The target is a bacterial YCII-related domain-containing protein, possibly one domain of a longer chain. The site spans a helical surface, a strand and the adjoining loops, and the binder is a 122-residue nanobody.

Target sequence: MAKQQFFLKLNPPRPTFMIDMTTEEKAVMQNHVAYWTSLLDDGTAIVFGPVSDPNGGYGVGVVSVDNEEHLKKIIENDPANGLNKYEFYTMRAIFK

Starting nanobody: QVQLAESGGGLVQAGGSLRLSCAASGRTPPDFMWGWFRQAPGKERDFVAGIIGHYDTKYYADSVKGRFTITRDNYKNTLYLQMDSLKPEDTAVYYCKGQRFPMGSPFGDDVWGQGTLVTVSS

Predicted structure:
């Protein structure tokens, strides 16, 4: 069975989040980066990182997974889930 | 390492204006974010205004919108806060803060200035 790819966008809780994170919020986001780094290392994630958008920064990621159930578990296990809000879309990724 | 130094604080009557300066004493990276925070007596340090990302996108706390203007001078490597229509509740020590955009080195140390006192008398 072919893998499915999804585009994920991680929305911050407020427009100023990147500059005014609390100590507790910074700790959550450190764990989030470690989590996505592990997904990158095991090949689940194709790419991830912050986007510097003129209207406010946010996180993005692209994953290659077996199905949407697997995607939902990835989201549920992310330490940032709850503090930040995920949205996701199916994607037909072209990558090497 | 970037160092930040604030200046321009002082005593002013309500309705008056002040301009704060924050000079950076090193090269700021392209993804440097910086802004102003303030701490009133007995209170925590609160966000006032910031410039986020290399687009100079500006953000203001609701309490200062329309009264304060943040700007940046790339030649002088200096951040400014123009404070107009000052109120007694604006009395605080004002701090300049800087950091890298979070995901490259998301929790490297924040850089803070030493603070500059603004007192607004009624």
């Amino acid at each position: 069975m072919a893998k499915q790819q999804f585009f994920l966008k991680l929305n911050p809780p407020r427009p100023t989040f990147m500059i005014d994170m609390t100590t507790e919020e910074k700790a959550v986001m450190q764990n989030h980066v470690a989590y996505w780094t592990s997904l990158l290392d095991d090949g689940t994630a194709i790419v991830f990182g912050p986007v510097s958008d003129p209207n406010g920064g946010y996180g993005v990621g692209v994953v290659s997974v077996d199905n949407e159930e697997h995607l939902k578990k990835i989201i549920e296990n992310d330490p940032a889930n709850g503090l930040n809000k995920y949205e996701f879309y199916t994607m037909r990724a072209i990558f090497k | 390492q970037v160092q930040l130094a604030e200046s321009g604080g002082g005593l002013v009557q309500a309705g008056g204006s002040l301009r704060l300066s924050c000079a950076a004493s090193g090269r700021t990276p392209p993804d440097f974010m910086w802004g102003w925070f303030r701490q009133a007596p007995g209170k925590e340090r609160d966000f006032v205004a910031g410039i986020i990302g290399h687009y100079d996108t500006k953000y203001y706390a609701d309490s200062v919108k329309g009264r304060f203007t943040i700007t940046r001078d790339n030649y002088k490597n200096t951040l400014y806060l123009q404070m107009d229509s000052l109120k007694p509740e604006d009395t605080a020590v004002y701090y300049c803060k800087g950091q890298r955009f979070p995901m490259g080195s998301p929790f490297g140390d924040d850089v803070w200035g030493q603070g500059t006192l603004v007192t607004v008398s009624s």

Numbering runs sequentially along each chain rather than following an antibody scheme. All structures are computed, and the effect of each substitution is deduced from the modelled interface, not measured. Each mutant is compared with the parent, the best design up to that point.

## Mutant 1: positions 50 and 59

In CDR2, asparagine goes in place of Gly50 and glutamate in place of Tyr59. Gly50 has no stable contact, while Tyr59 rests on target Pro15 and Thr16 and hydrogen-bonds to the backbone of target Gly56. The predicted effect is strongly negative, and the parent stays. No reliable pose emerges. Losing the ring or crowding the glycine's position could each be responsible.

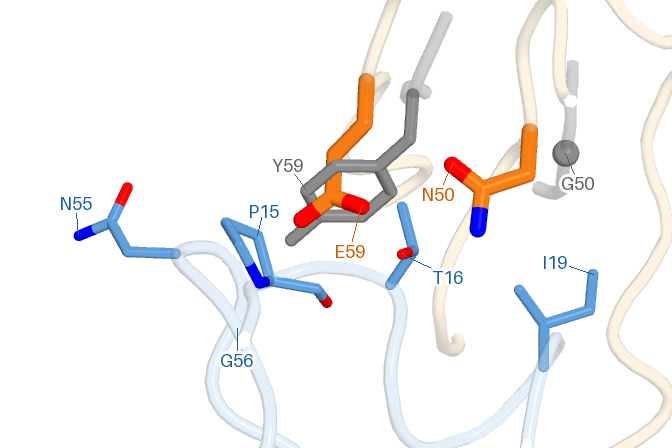
Asn50 and Glu59 in place of Gly50 and Tyr59, with old side chains gray, new ones orange, and target Pro15, Thr16, Ile19, Asn55 and Gly56 blue. The close-ups each come from a single predicted structure, whose polar contacts are dashed; the description keeps to bonds found in a majority of the models.

## Mutant 2: positions 106 and 108

CDR3 takes alanine in place of Pro106 and proline in place of Gly108, neither of which consistently touches the target. The pair is predicted to be beneficial and is carried forward. Ala106 sits against target Val33 and Phe48, Pro108 grazes target Met18, and the binder's Phe107 gains target Val33. Moving the proline may reshape the loop to suit this hydrophobic patch, though neither substitution can be credited alone.

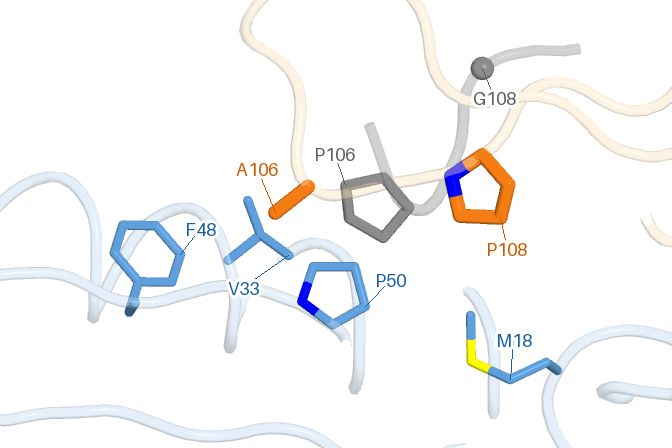
Ala106 and Pro108 in place of Pro106 and Gly108 near target Met18, Val33, Phe48 and Pro50, with the old binder overlaid on the new pose.

## Mutant 3: position 57

Lysine goes in place of Thr57, a CDR2 residue that hydrogen-bonds to the backbone of target Pro54. The substitution is predicted to be neutral and is not kept. Lys57 leans on the same proline without the bond, which suggests the bond is replaceable.

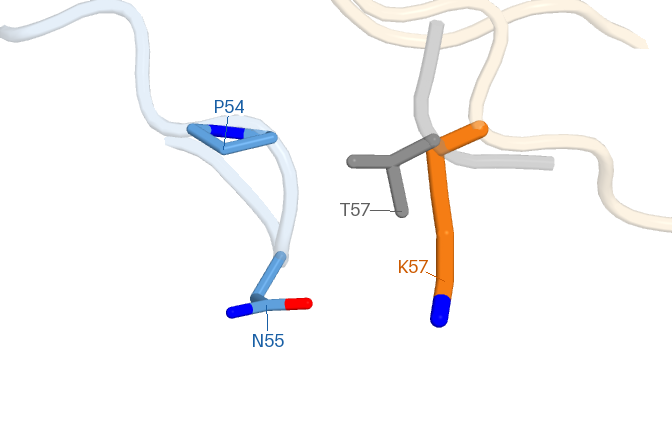
Lysine in place of Thr57, beside target Pro54 and Asn55.

## Mutant 4: positions 52 and 97

This mutant has valine in place of Ile52 and arginine in place of Lys97. Ile52 lies against target Ile19, while Lys97 hydrogen-bonds to that residue's backbone, near the like charge of target Lys26. A much weaker binder is expected, so the parent stands.

Both new residues still engage target Ile19, and the binder's Met33 joins them, but its Gln99 loses that contact and its Tyr55 loses target Asp53. The packing here may be sensitive to side-chain size, even when the chemistry is conserved.

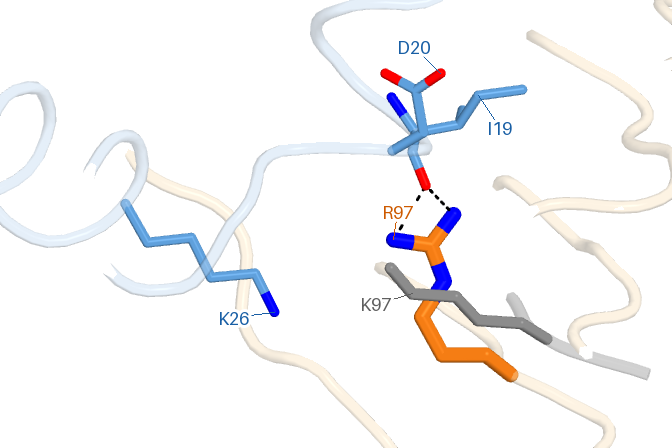
Arginine in place of Lys97, with target Ile19, Asp20 and Lys26.

## Mutant 5: positions 101 and 110

CDR3 receives leucine in place of Phe101, which covers target Met18 and Pro50, and proline in place of Asp110, which forms a salt bridge with target Lys26. The pair is predicted to be highly deleterious and is dropped. Leu101 keeps both partners, but the salt bridge goes and the binder's Gln99 loses its hold on target Met18 and Ile19. Proline may distort the loop, and leucine may fill its space less well.

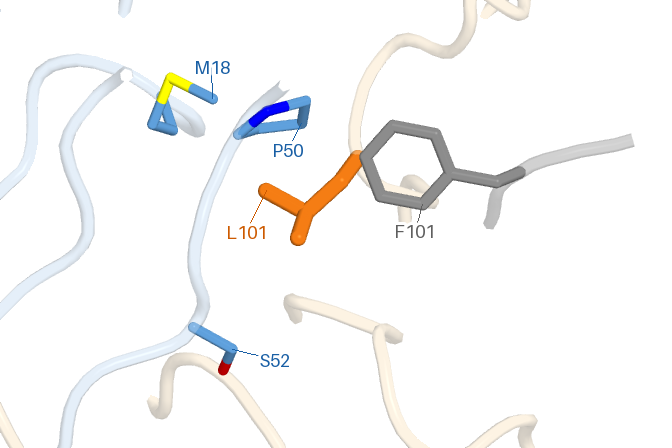
Leucine in place of Phe101 near target Met18, Pro50 and Ser52, with the old binder overlaid on the new pose.

## Mutant 6: positions 59 and 101

Phenylalanine in place of Tyr59 is paired with leucine in place of Phe101. The old rings contact target Pro15 and Thr16, and target Met18 and Pro50, respectively. The predicted effect is negative, and neither is kept.

These contacts survive and Leu101 adds target Ser52. The binder's Phe107 gains target Met21, but its Gln99 and Ala106 lose target Ile19 and Val33. Leu101 is common to this mutant and the previous one, which casts suspicion on it without isolating it.

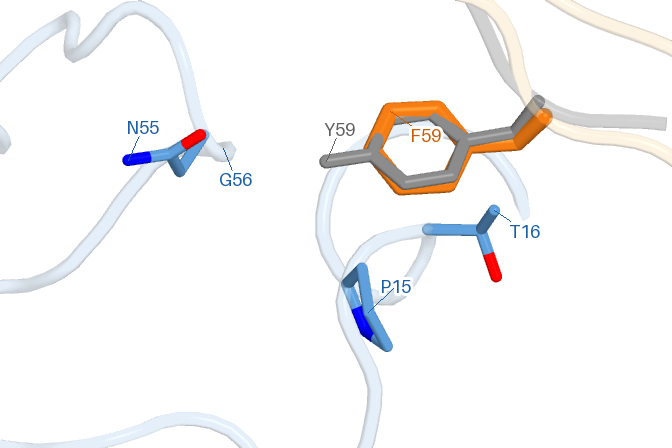
Phenylalanine in place of Tyr59, with target Pro15, Thr16, Asn55 and Gly56.

## Mutant 7: position 99

Valine goes in place of Gln99, a CDR3 residue that touches target Ile19 and hydrogen-bonds to the backbone of target Met18. The mutant is expected to be a stronger binder and becomes the parent. Val99 gives up the bond but stays against target Ile19, which the binder's framework Phe37 now also reaches. A compact, nonpolar side chain probably lets the binder close more snugly around the isoleucine.

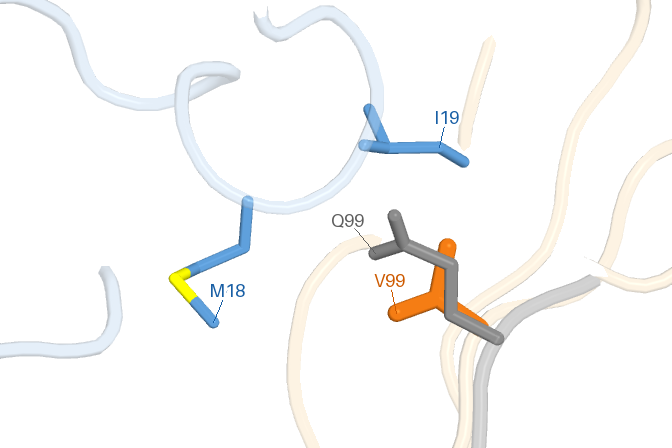
Valine in place of Gln99, beside target Met18 and Ile19.

## Mutant 8: positions 55 and 101

Here serine is in place of Tyr55, which lies on target Asp53 and Pro54, and tyrosine is in place of Phe101, which lies on target Met18 and Pro50. The pair is predicted to be neutral, leaving the parent unchanged. Ser55 touches target Pro54 and hydrogen-bonds to its backbone, perhaps offsetting the lost ring, while Tyr101 keeps both of phenylalanine's partners.

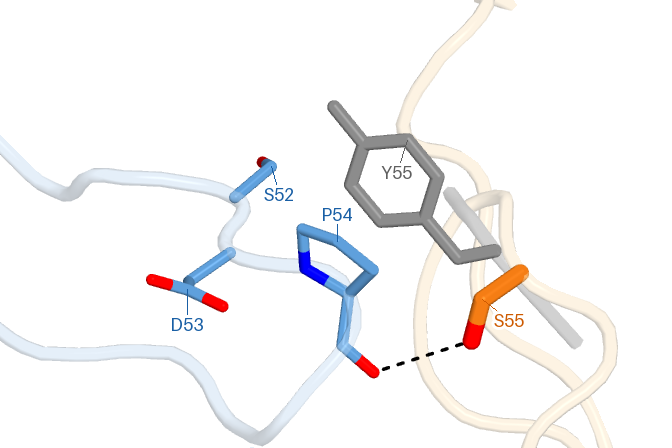
Serine in place of Tyr55, with target Ser52, Asp53 and Pro54.

## Mutant 9: position 102

Alanine goes in place of Pro102, which has no lasting target contact in the parent. The predicted effect is negligible, and proline stays. Ala102 makes no steady contact either, and CDR3 apparently does not need proline's rigidity here.

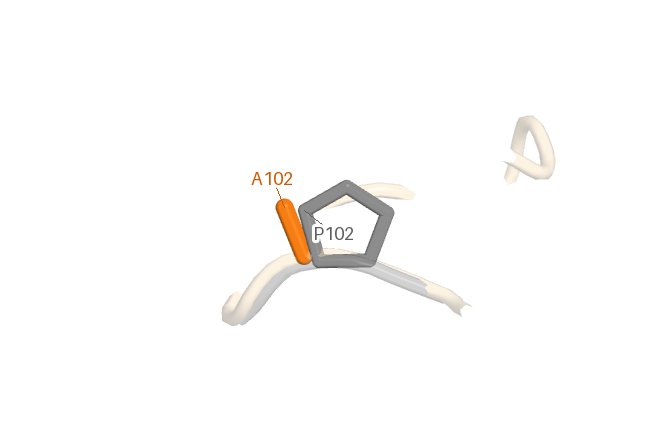
Alanine in place of Pro102, with no target residue near enough to show.

## Mutant 10: position 32

CDR1 takes asparagine in place of Phe32, a residue with no regular target contact. This is predicted to be deleterious and is discarded. Asn32 also stays off the target, but the binder's Tyr55 loses target Asp53. Direct contacts do not explain the result, though the ring may support the binder's own loops.

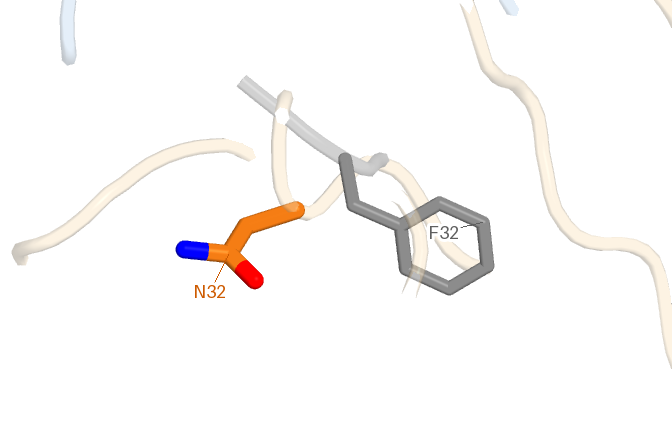
Asparagine in place of Phe32, with no target residue in range.

## Mutant 11: position 101

The only substitution is tyrosine in place of Phe101, the ring against target Met18 and Pro50. Predicted binding is about the same, so phenylalanine remains. Tyr101 holds target Pro50, although the Met18 contact fades. The aromatic ring seems to suffice, with the hydroxyl adding nothing.

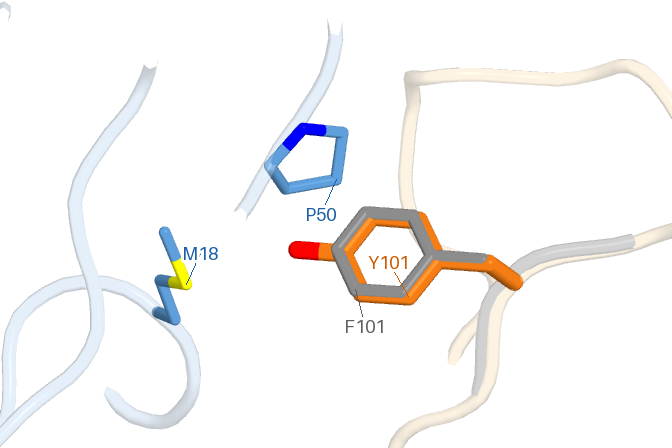
Tyrosine in place of Phe101, beside target Met18 and Pro50.

## Mutant 12: positions 55 and 100

Serine in place of Tyr55 comes with tryptophan in place of Arg100. Tyr55 contacts target Asp53 and Pro54, while Arg100 in CDR3 has no steady partner on the target. The predicted effect is positive, and both enter the parent.

Ser55 again hydrogen-bonds to the backbone of target Pro54, and Trp100 makes no consistent contact. Since Ser55 was part of a neutral pair earlier, tryptophan may help indirectly by shaping CDR3, but it is not tested alone and the contacts do not account for the gain.

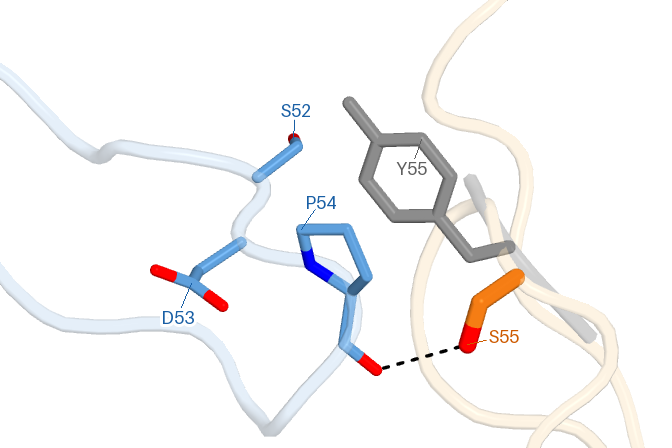
Serine in place of Tyr55, near target Ser52, Asp53 and Pro54.

## Mutant 13: positions 34 and 101

Methionine goes in place of Trp34, which only brushes target Ile19, and tyrosine in place of Phe101, which meets target Met18 and Pro50. The combination is predicted to be neutral and is not adopted. Both positions keep their contacts, probably because their hydrophobic character is preserved, though the binder's Pro108 loses a contact with target Met21.

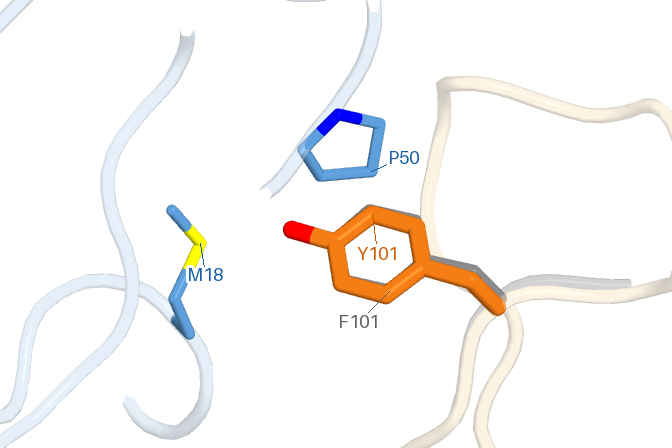
Tyrosine in place of Phe101, with target Met18 and Pro50.

## Mutant 14: positions 57 and 101

This mutant combines lysine in place of Thr57, now only marginally touching target Pro54, with tyrosine in place of Phe101, on target Met18 and Pro50. No real change in binding is expected, and the parent stays. Lys57 skims target Asn55 and Tyr101 keeps both contacts, consistent with the earlier tolerance of each substitution.

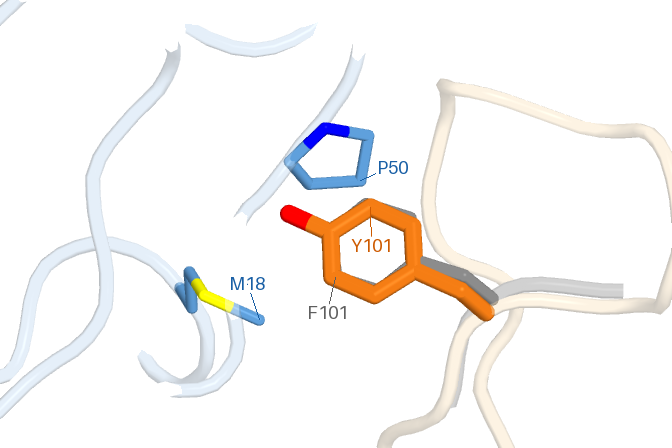
Tyrosine in place of Phe101, next to target Met18 and Pro50.

## Mutant 15: position 34

Methionine alone goes in place of Trp34, the CDR1 residue grazing target Ile19. The predicted effect is neutral, so tryptophan is retained. Met34 touches the isoleucine just as lightly, suggesting that the large ring contributes little to the interface.

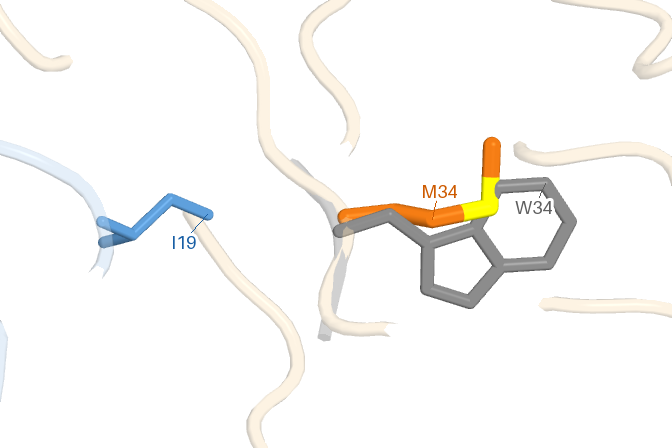
Methionine in place of Trp34, beside target Ile19.

## Mutant 16: positions 53 and 99

Histidine goes in place of Gly53, which just reaches target Asp53, and tyrosine in place of Val99, which sits on target Ile19. The mutant is expected to be a far weaker binder and is set aside.

His53 meets target Ser52, while Tyr99 shifts to target Met18 and Met21, hydrogen-bonding to the Met18 backbone. The binder's Ile52, Phe107 and Pro108 lose target Ile19, Lys26 and Met21, respectively. Added bulk at either position may pry the surrounding contacts apart.

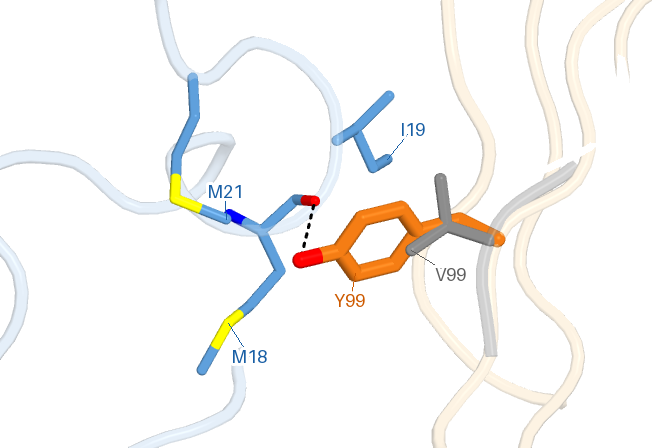
Tyrosine in place of Val99, with target Met18, Ile19 and Met21.

## Mutant 17: position 110

Alanine goes in place of Asp110, the salt-bridge partner of target Lys26. The substitution is predicted to be neutral, and aspartate stays. Ala110 has no stable contact, so the bridge appears dispensable. The loss in mutant 5 therefore more likely reflects proline, Leu101 or both than the missing charge.

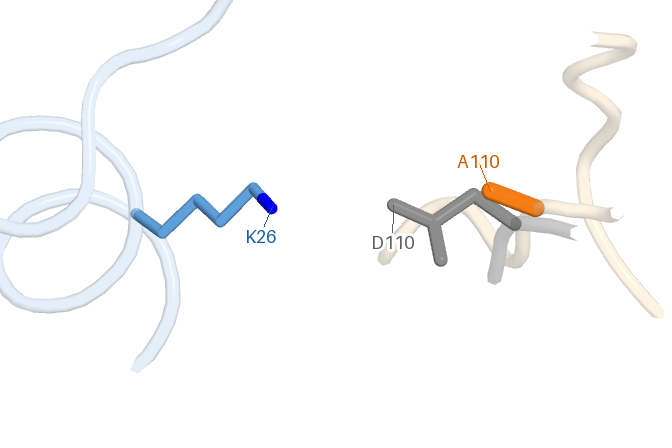
Alanine in place of Asp110, near target Lys26.

## Mutant 18: position 106

Tryptophan goes in place of Ala106, which nestles against target Val33 and Phe48. The predicted effect is severely negative, and alanine is kept. Trp106 retains both contacts and adds target Gly49, yet it is probably too large for the loop to seat properly on this patch.

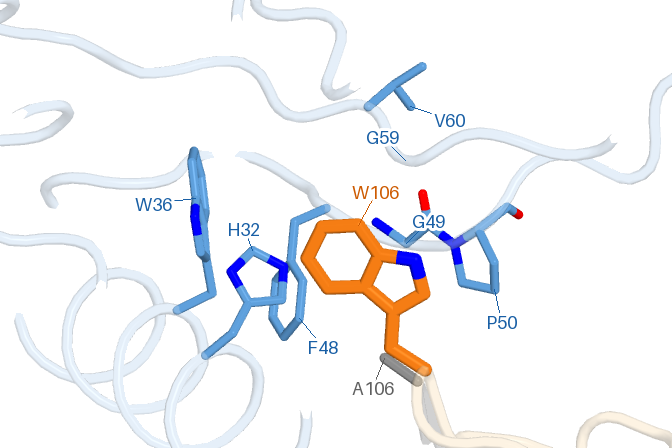
Tryptophan in place of Ala106, among target His32, Trp36, Phe48, Gly49 and Pro50.

## Mutant 19: positions 55 and 107

Lysine goes in place of Ser55, which hydrogen-bonds to target Pro54, and leucine in place of Phe107, which spans target Lys26, Met29, Gln30 and Val33. The pair is predicted to be deleterious and is not kept.

Lys55 touches the proline without the bond, and Leu107 reaches only target Gln30 and Val33. The binder's Ile52 slips from target Ile19 to Thr16, and its Pro108 loses target Met21. Reduced coverage of the helix is a plausible cause, though lysine may contribute.

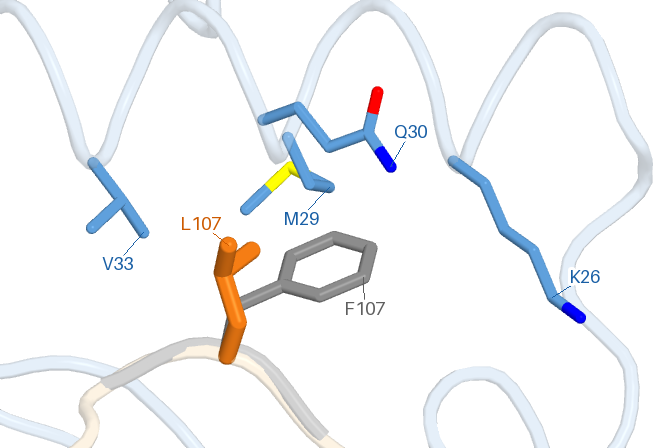
Leucine in place of Phe107, with target Lys26, Met29, Gln30 and Val33.

## The resulting design

The best design overall is mutant 12, carrying Ser55, Val99, Trp100, Ala106 and Pro108. It has a confidently modelled interface and is expected to be a much stronger binder than the starting nanobody.

Final sequence: QVQLAESGGGLVQAGGSLRLSCAASGRTPPDFMWGWFRQAPGKERDFVAGIIGHSDTKYYADSVKGRFTITRDNYKNTLYLQMDSLKPEDTAVYYCKGVWFPMGSAFPDDVWGQGTLVTVSS

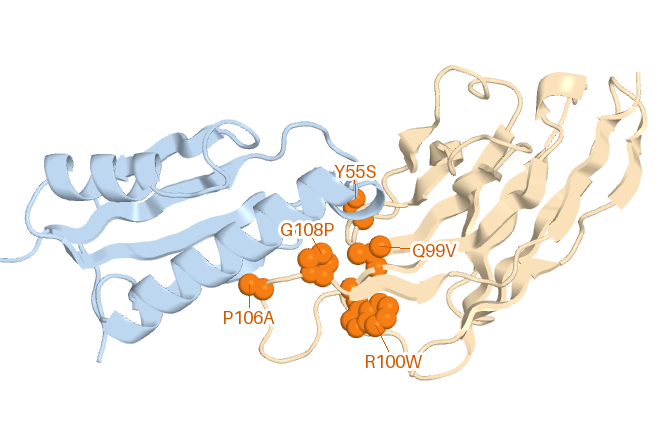
The final complex, with the target pale blue, the binder pale orange and the substituted side chains as orange spheres.

## What the target wants

The predictions favor a close hydrophobic fit around target Met18 and Ile19. The binder's Phe37, Ile52 and compact Val99 surround the isoleucine, with Lys97 hydrogen-bonding to its backbone. Binder position 101 suits an aromatic ring, phenylalanine or tyrosine, over target Met18 and Pro50.

On the target's helix and neighboring strand, they favor small Ala106 against target Val33 and Phe48, broad Phe107 along the helix, and Pro108 by target Met21. Toward the target's loops, the favored design keeps Tyr59 on target Pro15 and Thr16 and Ser55 at target Pro54. Phe32 and Trp100 are worth retaining despite their lack of steady contacts, while binder positions 34, 57, 102 and 110 tolerate the replacements tried.

The clearest things to avoid in the binder are a bulky residue at 106 and asparagine at 32. Leucine at 101 or 107, proline at 110, glutamate at 59, larger residues at 50, 53 or 99, lysine at 55, and resizing 52 and 97 are also disfavored in the predictions, though only as parts of double substitutions.